The target was a nuclear transport factor 2 family protein from Actinomycetes, and the chain used here may be a single domain of it. Proteins of this family share a cone-shaped fold in which a curved beta sheet wraps around a pocket.

Target sequence: MSLVDSVRDAEVARSTAMAAGDLDALADLLHEDLRYGHASGLWDTKAEYLAKLAGGTLVYPAMTSTETGVLEADGLVLLWVEVDAEVITPAGQRHMHNASLTVWDVQGERPRMVAHQPTVLA

The binder was a 69-residue helical miniprotein.

Starting binder sequence: RALLRYVSRRFLRELMERNPHAENWIRQAESVLEYLARRAARRGSGGDPAAQERKQARILHAILGRQLR

A model of the two together, with the target as the first chain:
Amino acid sequence: MSLVDSVRDAEVARSTAMAAGDLDALADLLHEDLRYGHASGLWDTKAEYLAKLAGGTLVYPAMTSTETGVLEADGLVLLWVEVDAEVITPAGQRHMHNASLTVWDVQGERPRMVAHQPTVLA
Amino acid sequence: RALLRYVSRRFLRELMERNPHAENWIRQAESVLEYLARRAARRGSGGDPAAQERKQARILHAILGRQLR
């Protein structure tokens, strides 16, 4: 199995864990140096992001990621995805449609996401 | 901004003028460069700086080049 294939599996596992609310599985896919970007331009650390999900102020009852591009370089795999998700916040539920870059460090025993940066699609 | 080591302000302005998602593409490129800088700082300065800069430039070029296809 290639490093790229391992990252493809990891992104499927990430979207599955997000939709299931499985925070332990999600935490295993995230690097300690994670910067999780949001469409606002702000970003969370791993701990901040997991705390939002654990606290229930951010819930993703459904999430699907579809690969649109990939690059392996310098111990990283860059995986571009188109994300369709349902999102629940205190303001209500909405549909999310983003083009996102996910950046995975592949130097360890398993892929760990180090960066996520979305672009909102119409 | 770390990106300016690799591209001019004029290039960024032109990219933003032609592409409605350019600001987000630029943020994507910056997030990768920032991670690589943090990783290099943890490893110290034992490598070849010019080789490291070429690797970073290749990654930057791939991110921005994908957006220009």

The site lay mostly on the target's strands, with a few loop residues at its edge. Its middle was largely nonpolar, built from Leu71, Ala73, Leu76, Leu78, Trp80, Leu101, Val103, Val114 and Ala115. Around these sat acidic residues, Asp33, Asp74 and Asp105 among them, and a polar stretch running through His116, Gln117 and Thr119. Arg35 added a positive charge. The binder faced this surface with its third and fourth helices. Every structure described here, and every effect on binding, was computed rather than measured.

## Arg27 to Gly with Ile59 to Ala

The first mutant changed both binding helices of the starting design. Arg27, on helix 3, lay against the target's Gly41 and Gln117, while Ile59, on helix 4, sat on the target's Ala73. Judged against the starting design, the pair of mutations conferred much diminished predicted binding to the target, and the start remained the current lead. The model gave no reliable placement for the mutant, so the new contacts of Gly27 and Ala59 cannot be described. Both mutations cut away side-chain bulk, which probably contributed, but the loss cannot be divided between them.

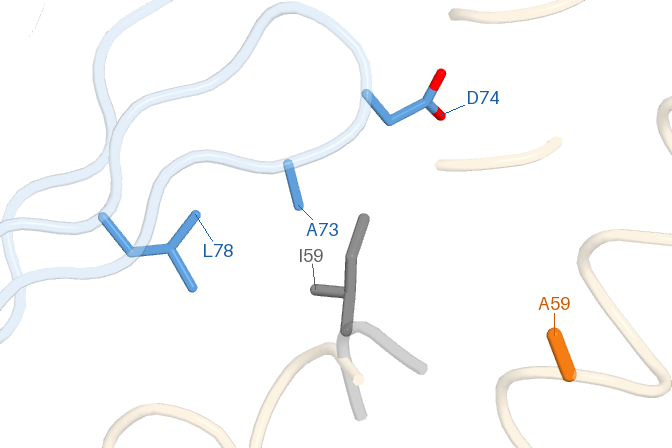
Close-up of Ile59 to Ala near the target's Ala73, Asp74 and Leu78, with the old side chain in gray, the new one in orange and the target's residues in blue. The close-ups each come from a single predicted structure, whose polar contacts are dashed; the description keeps to bonds found in a majority of the models.

## Asn24 to Gln with Lys55 to Ser

Asn24, at the beginning of helix 3, touched the target's Thr119. Lys55, on helix 4, rested against the target's Asp74. Predicted binding after Asn24 to Gln and Lys55 to Ser was much stronger, and the double mutant became the current lead. Gln24 now lay against Gly41 and hydrogen-bonded to Gln117, while Ser55 kept the contact with Asp74. Nearby, the binder's Trp25 gained Leu101 and Gln117 and a hydrogen bond to Thr119. In exchange, Arg27 let go of Gln117, and Gln28 lost Leu101 and its hydrogen bond to the backbone of Gln117. Glutamine's extra length may have helped it reach Gln117, but the mutations came together and neither can be credited alone.

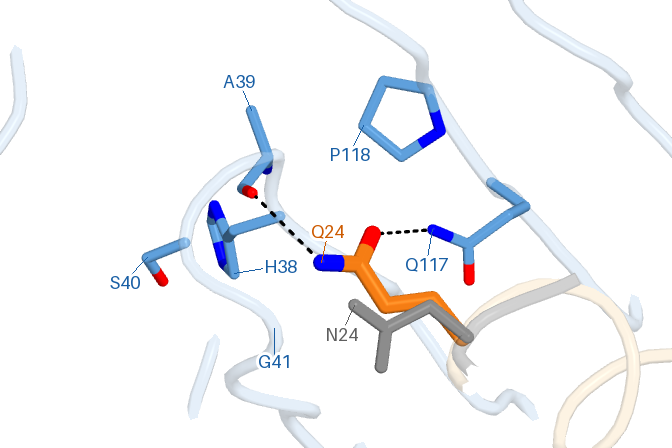
Close-up of Asn24 to Gln, with the target's His38, Ala39, Ser40, Gly41, Gln117 and Pro118.

## Val32 to Pro

Val32 sat midway along helix 3, where it made only glancing contact with the target's Leu76, Val103 and Ala115. As for Val32 to Pro, the binder ended up binding far worse in the prediction, and the mutation was dropped. The whole pose shifted. Pro32 lay against Arg35, Gln24 lost both Gly41 and Gln117, and Trp25 exchanged Leu101 for a contact with Thr119. Gln28 turned to Gly41 and the backbone of Ala39. Proline fits poorly inside a helix, so the likely cause was damage to helix 3 itself rather than the loss of valine's slight contacts.

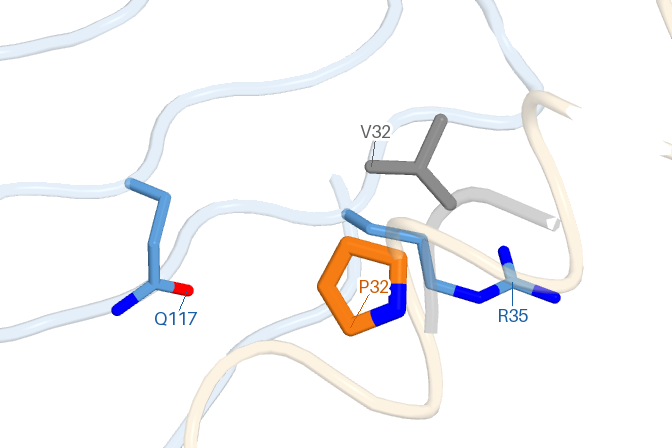
Close-up of Val32 to Pro, with the target's Arg35 and Gln117.

## Gln28 to Asn

In the current lead, Gln28 on helix 3 hydrogen-bonded to the backbone of the target's Arg35 and His116 and lay against Trp43, Ala115 and Gln117. Should the binder carry Gln28 to Asn, its affinity for the target was predicted to hold roughly steady, and the lead was left unchanged. Asn28 kept only Gln117, as might be expected of a shorter side chain. Val32 settled on Val103, but Gln24 lost Gly41, and Trp25 lost Leu101 and Gln117. The contacts do not explain why so many losses cost so little.

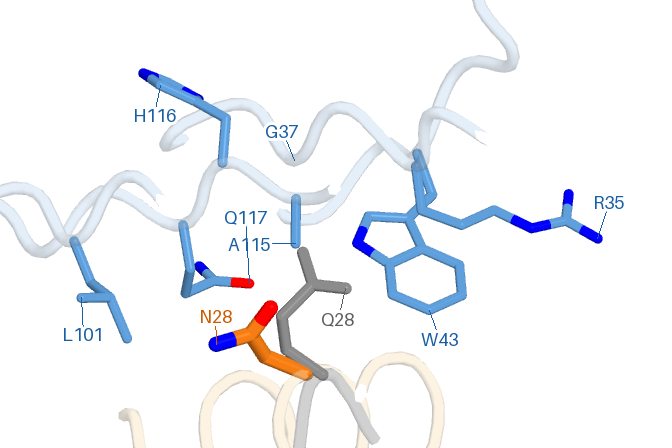
Close-up of Gln28 to Asn, with the target's Arg35, Gly37, Trp43, Leu101, Ala115, His116 and Gln117.

## Ile63 to Glu

Ile63, on helix 4, rested against the target's Leu78 and Leu101, two greasy side chains in the middle of the site. Judged against the current lead, Ile63 to Glu conferred far weaker predicted binding to the target, and isoleucine was kept. The model found no trustworthy arrangement for this mutant, so no contacts can be assigned to Glu63. The probable reason was the cost of placing a negative charge among nonpolar leucines.

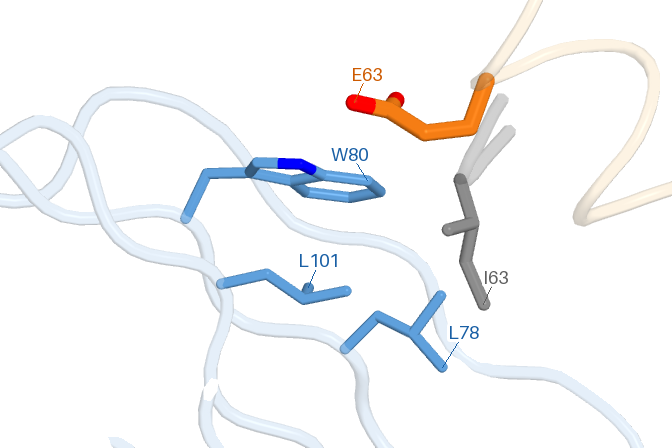
Close-up of Ile63 to Glu, with the target's Leu78, Trp80 and Leu101.

## Gln28 to Tyr

This mutant returned to Gln28, with its hydrogen bonds to the backbone of Arg35 and His116 and its contacts with Trp43, Ala115 and Gln117. Predicted binding after Gln28 to Tyr was about the same, and the current lead stood. Tyr28 hydrogen-bonded to the backbone of Leu101, Ala115 and His116 and spread over Leu101, Val103, Ala115, His116 and Gln117. Elsewhere, Gln24 lost Gly41 and Arg27 lost Trp43. On contacts alone the tyrosine looked richer than the glutamine, and they do not show why this brought no predicted gain.

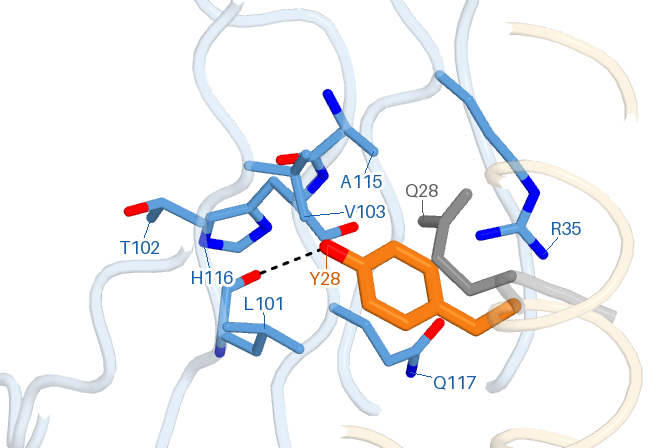
Close-up of Gln28 to Tyr, with the target's Arg35, Leu101, Thr102, Val103, Ala115, His116 and Gln117.

## Arg38 to Tyr

Arg38, on helix 3, formed a salt bridge with the target's Asp33 at the edge of the site. As for Arg38 to Tyr, the binder ended up binding far worse by prediction, and the arginine stayed. Tyr38 still reached Asp33, touching it and hydrogen-bonding to it, while the neighboring Arg39 lost its hydrogen bond to Gln107. Tyrosine carries no positive charge to pair with the aspartate, which probably accounts for much of the drop.

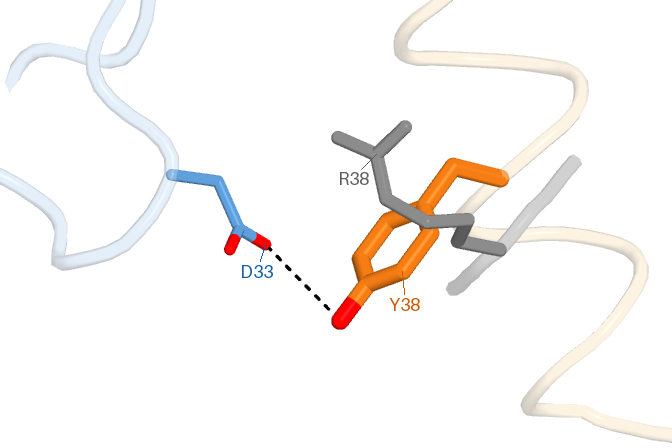
Close-up of Arg38 to Tyr, with the target's Asp33.

## Ala62 to Val

Ala62, on helix 4, sat against the target's Trp80. Should the binder carry Ala62 to Val, its predicted affinity for the target would fall sharply, so the mutation was not carried forward. Val62 left Trp80 and touched Leu71 instead, and the binder's Ile59 lost its contact with Leu78. Valine is just as nonpolar as alanine but larger, so the likely trouble was a lack of room for the added bulk.

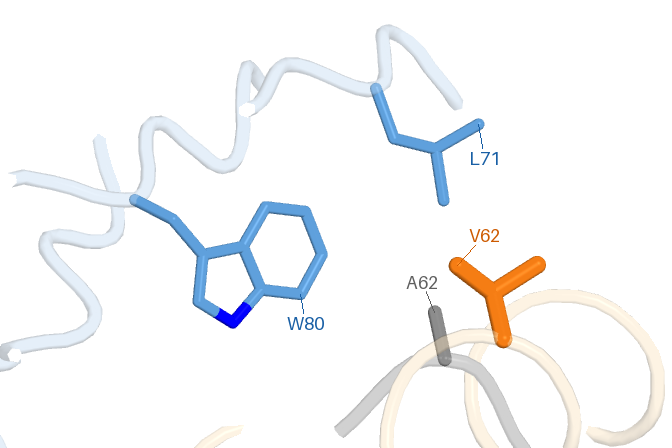
Close-up of Ala62 to Val, with the target's Leu71 and Trp80.

## Gln28 to Phe

Position 28 was still glutamine in the current lead, bonded to the backbone of Arg35 and His116 and lying against Trp43, Ala115 and Gln117. Judged against that lead, Gln28 to Phe conferred improved predicted binding to the target, a clear gain though not a large one, and the mutant became the current lead. Phe28 covered Leu101, Val103, Ala115, His116 and Gln117. Gln24 now lay against Gln117 but lost its hydrogen bond there and its contact with Gly41, and Arg27 again lost Trp43. Tyr28 had touched the same five residues without a gain, so contact alone was not the answer. Phenylalanine's lack of a polar hydroxyl may have suited this mostly nonpolar patch better.

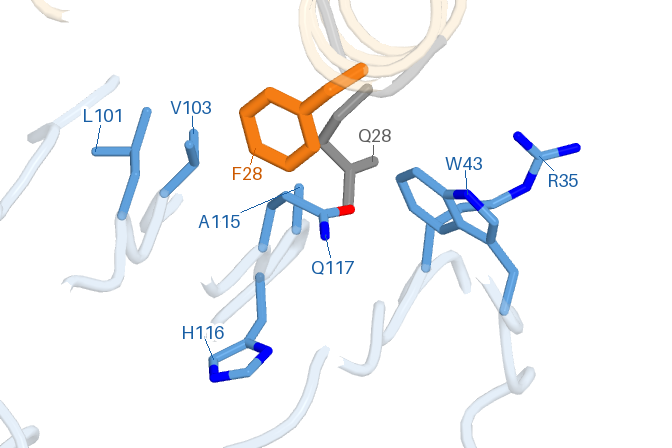
Close-up of Gln28 to Phe, with the target's Arg35, Trp43, Leu101, Val103, Ala115, His116 and Gln117.

## Ala40 to Arg

Ala40 was on helix 3 but had no lasting contact with the target. Predicted binding after Ala40 to Arg was about the same, and alanine was retained. Arg40 found no steady partner on the target either. The side chain was probably too far from the interface for its new charge to matter.

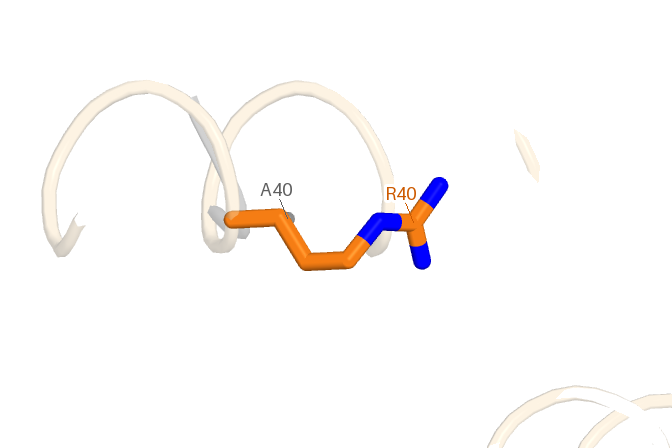
Close-up of Ala40 to Arg, where no target residue is close enough to be drawn.

## Val32 to Glu

Val32 still only grazed the target's Leu76, Val103 and Ala115. As for Val32 to Glu, the binder ended up with far poorer predicted binding, and the valine was kept. Glu32 had no more than a light touch on Ala115. Around it, Phe28 lost Val103 and His116, and Tyr35 lost a hydrogen bond to His31. A negative charge beside this nonpolar patch was the likely problem.

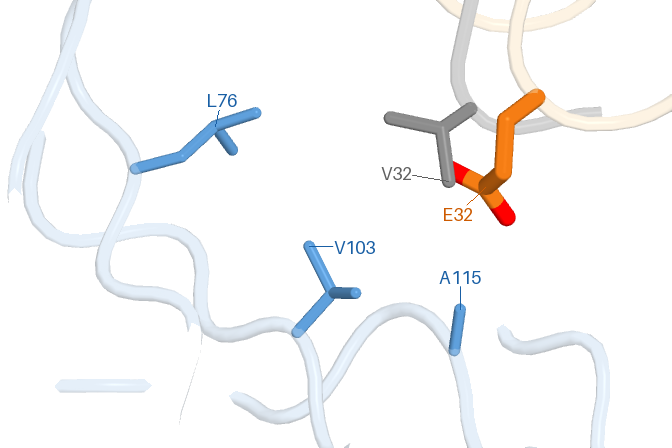
Close-up of Val32 to Glu, with the target's Leu76, Val103 and Ala115.

## His21 to Phe with Ala40 to Arg

His21, in the loop before helix 3, touched the target's Thr119. Ala40, which had no steady contact with the target, was changed to arginine in the same mutant. Should the binder carry both mutations, its predicted affinity for the target would stay about where it was, and neither was adopted. Phe21 kept the contact with Thr119, and Arg40 again met nothing on the target. One ring had replaced another against the same neighbor, which may be why so little changed.

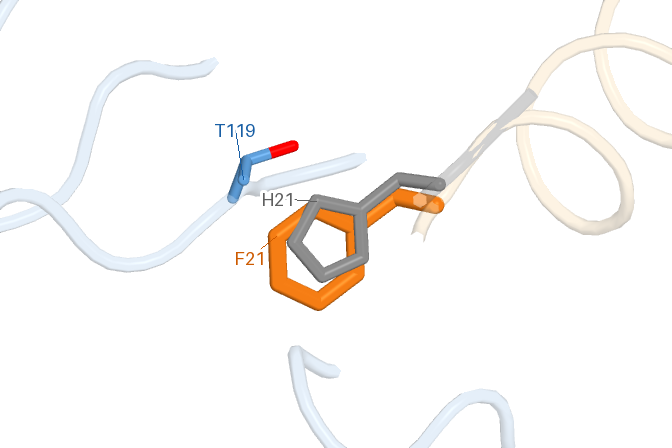
Close-up of His21 to Phe, with the target's Thr119.

## Phe28 to Tyr with Arg39 to Lys

Phe28 covered Leu101, Val103, Ala115, His116 and Gln117. Arg39, also on helix 3, formed salt bridges with the target's Asp74 and Asp105, hydrogen-bonded to the backbone of Asp74 and Gly75, and both touched and hydrogen-bonded to Gln107. Judged against the current lead, the two mutations together conferred severely diminished predicted binding to the target, and both were rejected. Tyr28 lost Val103 while hydrogen-bonding to the backbone of Leu101 and Ala115. Lys39 kept only the salt bridge with Asp105 and the contact with Gln107, and Ser31 moved against Arg35. Lysine keeps the charge but can form fewer hydrogen bonds than arginine, a plausible part of the loss, though the two effects were not separated.

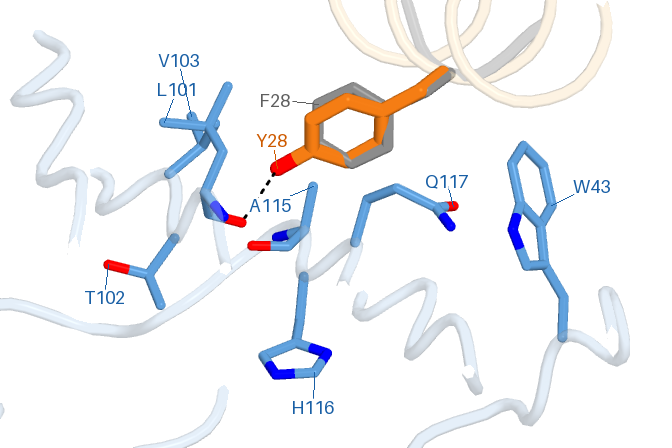
Close-up of Phe28 to Tyr, with the target's Trp43, Leu101, Thr102, Val103, Ala115, His116 and Gln117.

## Arg69 to Gln

Arg69 was the last residue of the binder and had no steady contact with the target. Predicted binding after Arg69 to Gln was about the same, and the current lead was unchanged. Gln69 touched nothing on the target either, so losing a positive charge here probably went unnoticed by the interface.

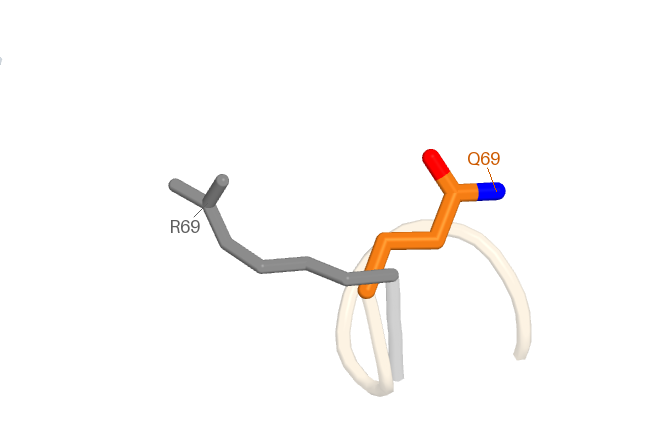
Close-up of Arg69 to Gln, where no target residue is close enough to be drawn.

## Met16 to His

Met16 was on helix 2, outside the two helices that carried most of the interface, and it made no steady contact with the target. As for Met16 to His, the binder ended up binding about as well as before in the prediction, and methionine stayed. His16 also remained clear of the target, which probably explains the small effect.

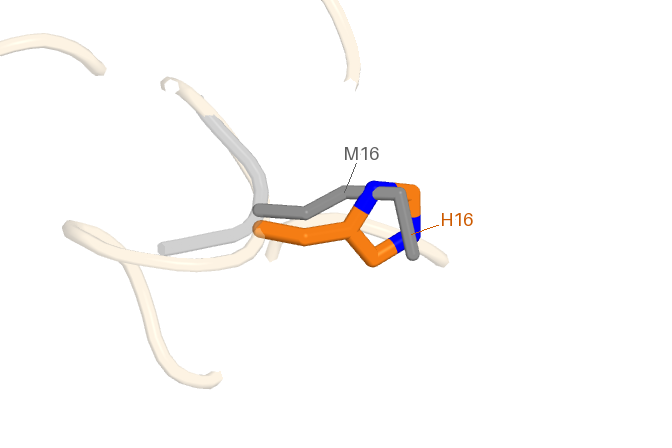
Close-up of Met16 to His, where no target residue is close enough to be drawn.

## Tyr35 to Leu with Ala62 to Lys

Tyr35, on helix 3, hydrogen-bonded to the target's His31 and Asp105 and lay against His31, Asp33, Asp105 and Val114. Ala62, on helix 4, sat on Trp80. Should the binder carry both mutations, its affinity for the target was predicted to fall, clearly though not drastically, and neither was kept. Leu35 held only Val114, while Lys62 touched Leu71 and Trp80. Arg38 lost its salt bridge with Asp33, and Arg39 lost the one with Asp74. Gln24 regained a hydrogen bond to Gln117 in place of its packing there, and Ser31 reached Arg35 and Trp43. Leucine's side chain cannot hydrogen-bond, a likely part of the drop, but the share due to Lys62 is unknown.

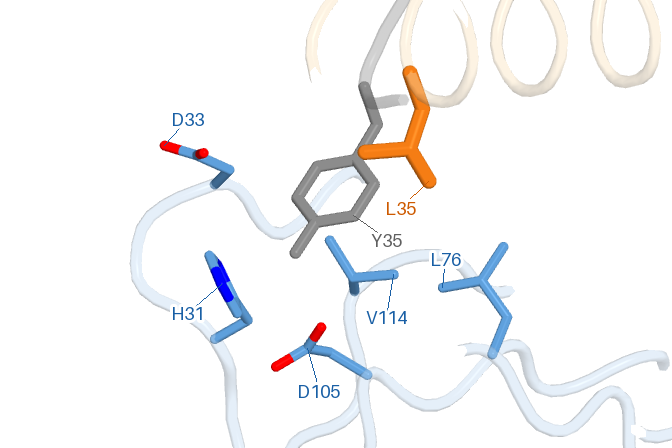
Close-up of Tyr35 to Leu, with the target's His31, Asp33, Leu76, Asp105 and Val114.

## Arg66 to Ala

Arg66, near the end of helix 4, hydrogen-bonded to both the backbone and the side chain of the target's Thr68 and lay along Trp80. Judged against the current lead, Arg66 to Ala conferred no real change in predicted binding to the target, and arginine was retained. Ala66 still touched Trp80 but had lost both links to Thr68. The contacts do not show why those hydrogen bonds could be spared.

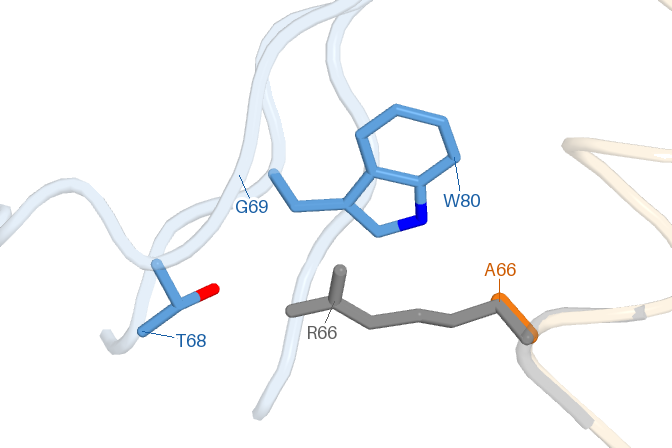
Close-up of Arg66 to Ala, with the target's Thr68, Gly69 and Trp80.

## Ser31 to Gln

Ser31, on helix 3, only skimmed the target's Arg35. Predicted binding after Ser31 to Gln was about the same, and serine stayed. Gln31 made a fuller contact with Arg35, but the binder's Arg38 now came close to that same arginine, like charge facing like. The two changes may have offset each other.

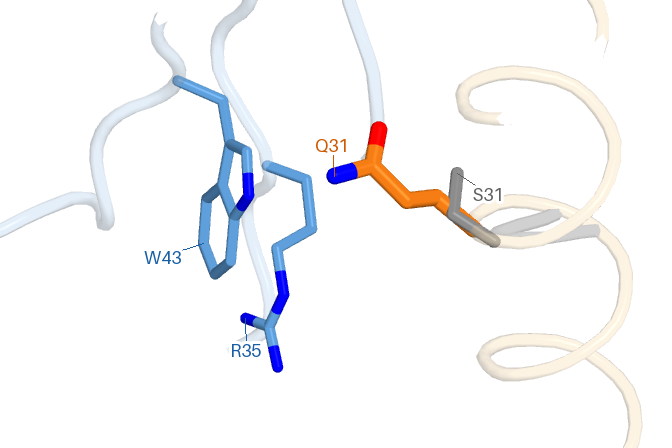
Close-up of Ser31 to Gln, with the target's Arg35 and Trp43.

## The design at the end

The overall best was the mutant that introduced Phe28, which also carried Gln24 and Ser55. Its binding was predicted to be far stronger than that of the starting design, and the model placed its interface with confidence.

Final binder sequence: RALLRYVSRRFLRELMERNPHAEQWIRFAESVLEYLARRAARRGSGGDPAAQERSQARILHAILGRQLR

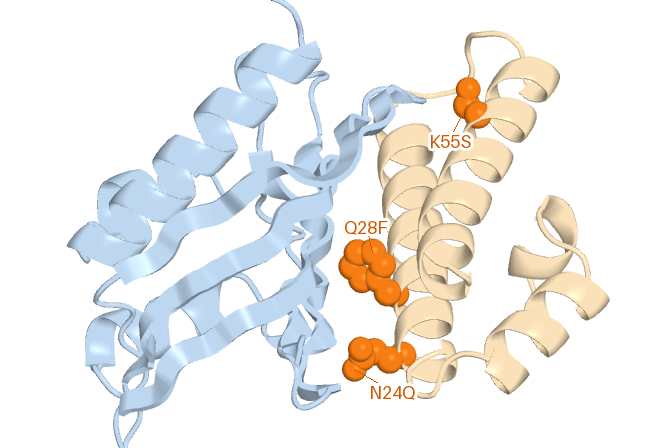
The whole final complex, with the target in pale blue, the binder in pale orange and the side chains that differ from the start as orange spheres.

## What this target wants from a binder

The predictions favor a nonpolar center with a positively charged rim. At position 28, phenylalanine did best over Leu101, Val103 and Ala115, while glutamine, asparagine and tyrosine were all close to one another and behind it. Position 32 wants a nonpolar residue that suits a helix, since both proline and glutamate were costly. Position 63 wants a greasy side chain against Leu78 and Leu101, and position 62 a small one beside Trp80. Ile59 probably belongs to the same nonpolar set, though it was tested only alongside the change at Arg27.

At the rim, Arg38 should keep its positive charge for Asp33. Arg39 appears to need arginine rather than lysine for Asp74, Asp105 and Gln107, and Tyr35 seems worth keeping for its hydrogen bonds to His31 and Asp105, but each was changed only with a partner. Arg42 and Arg43, which met Asp33 and Gln107, were never tested. Gln24 and Ser55 came as a pair and are best kept as one.

Things to avoid are negative charge facing the nonpolar center, proline within helix 3 and extra bulk at position 62. Positions 16, 21, 31, 40, 66 and 69 tolerated the changes tried, which leaves them open for adjusting other properties of the binder.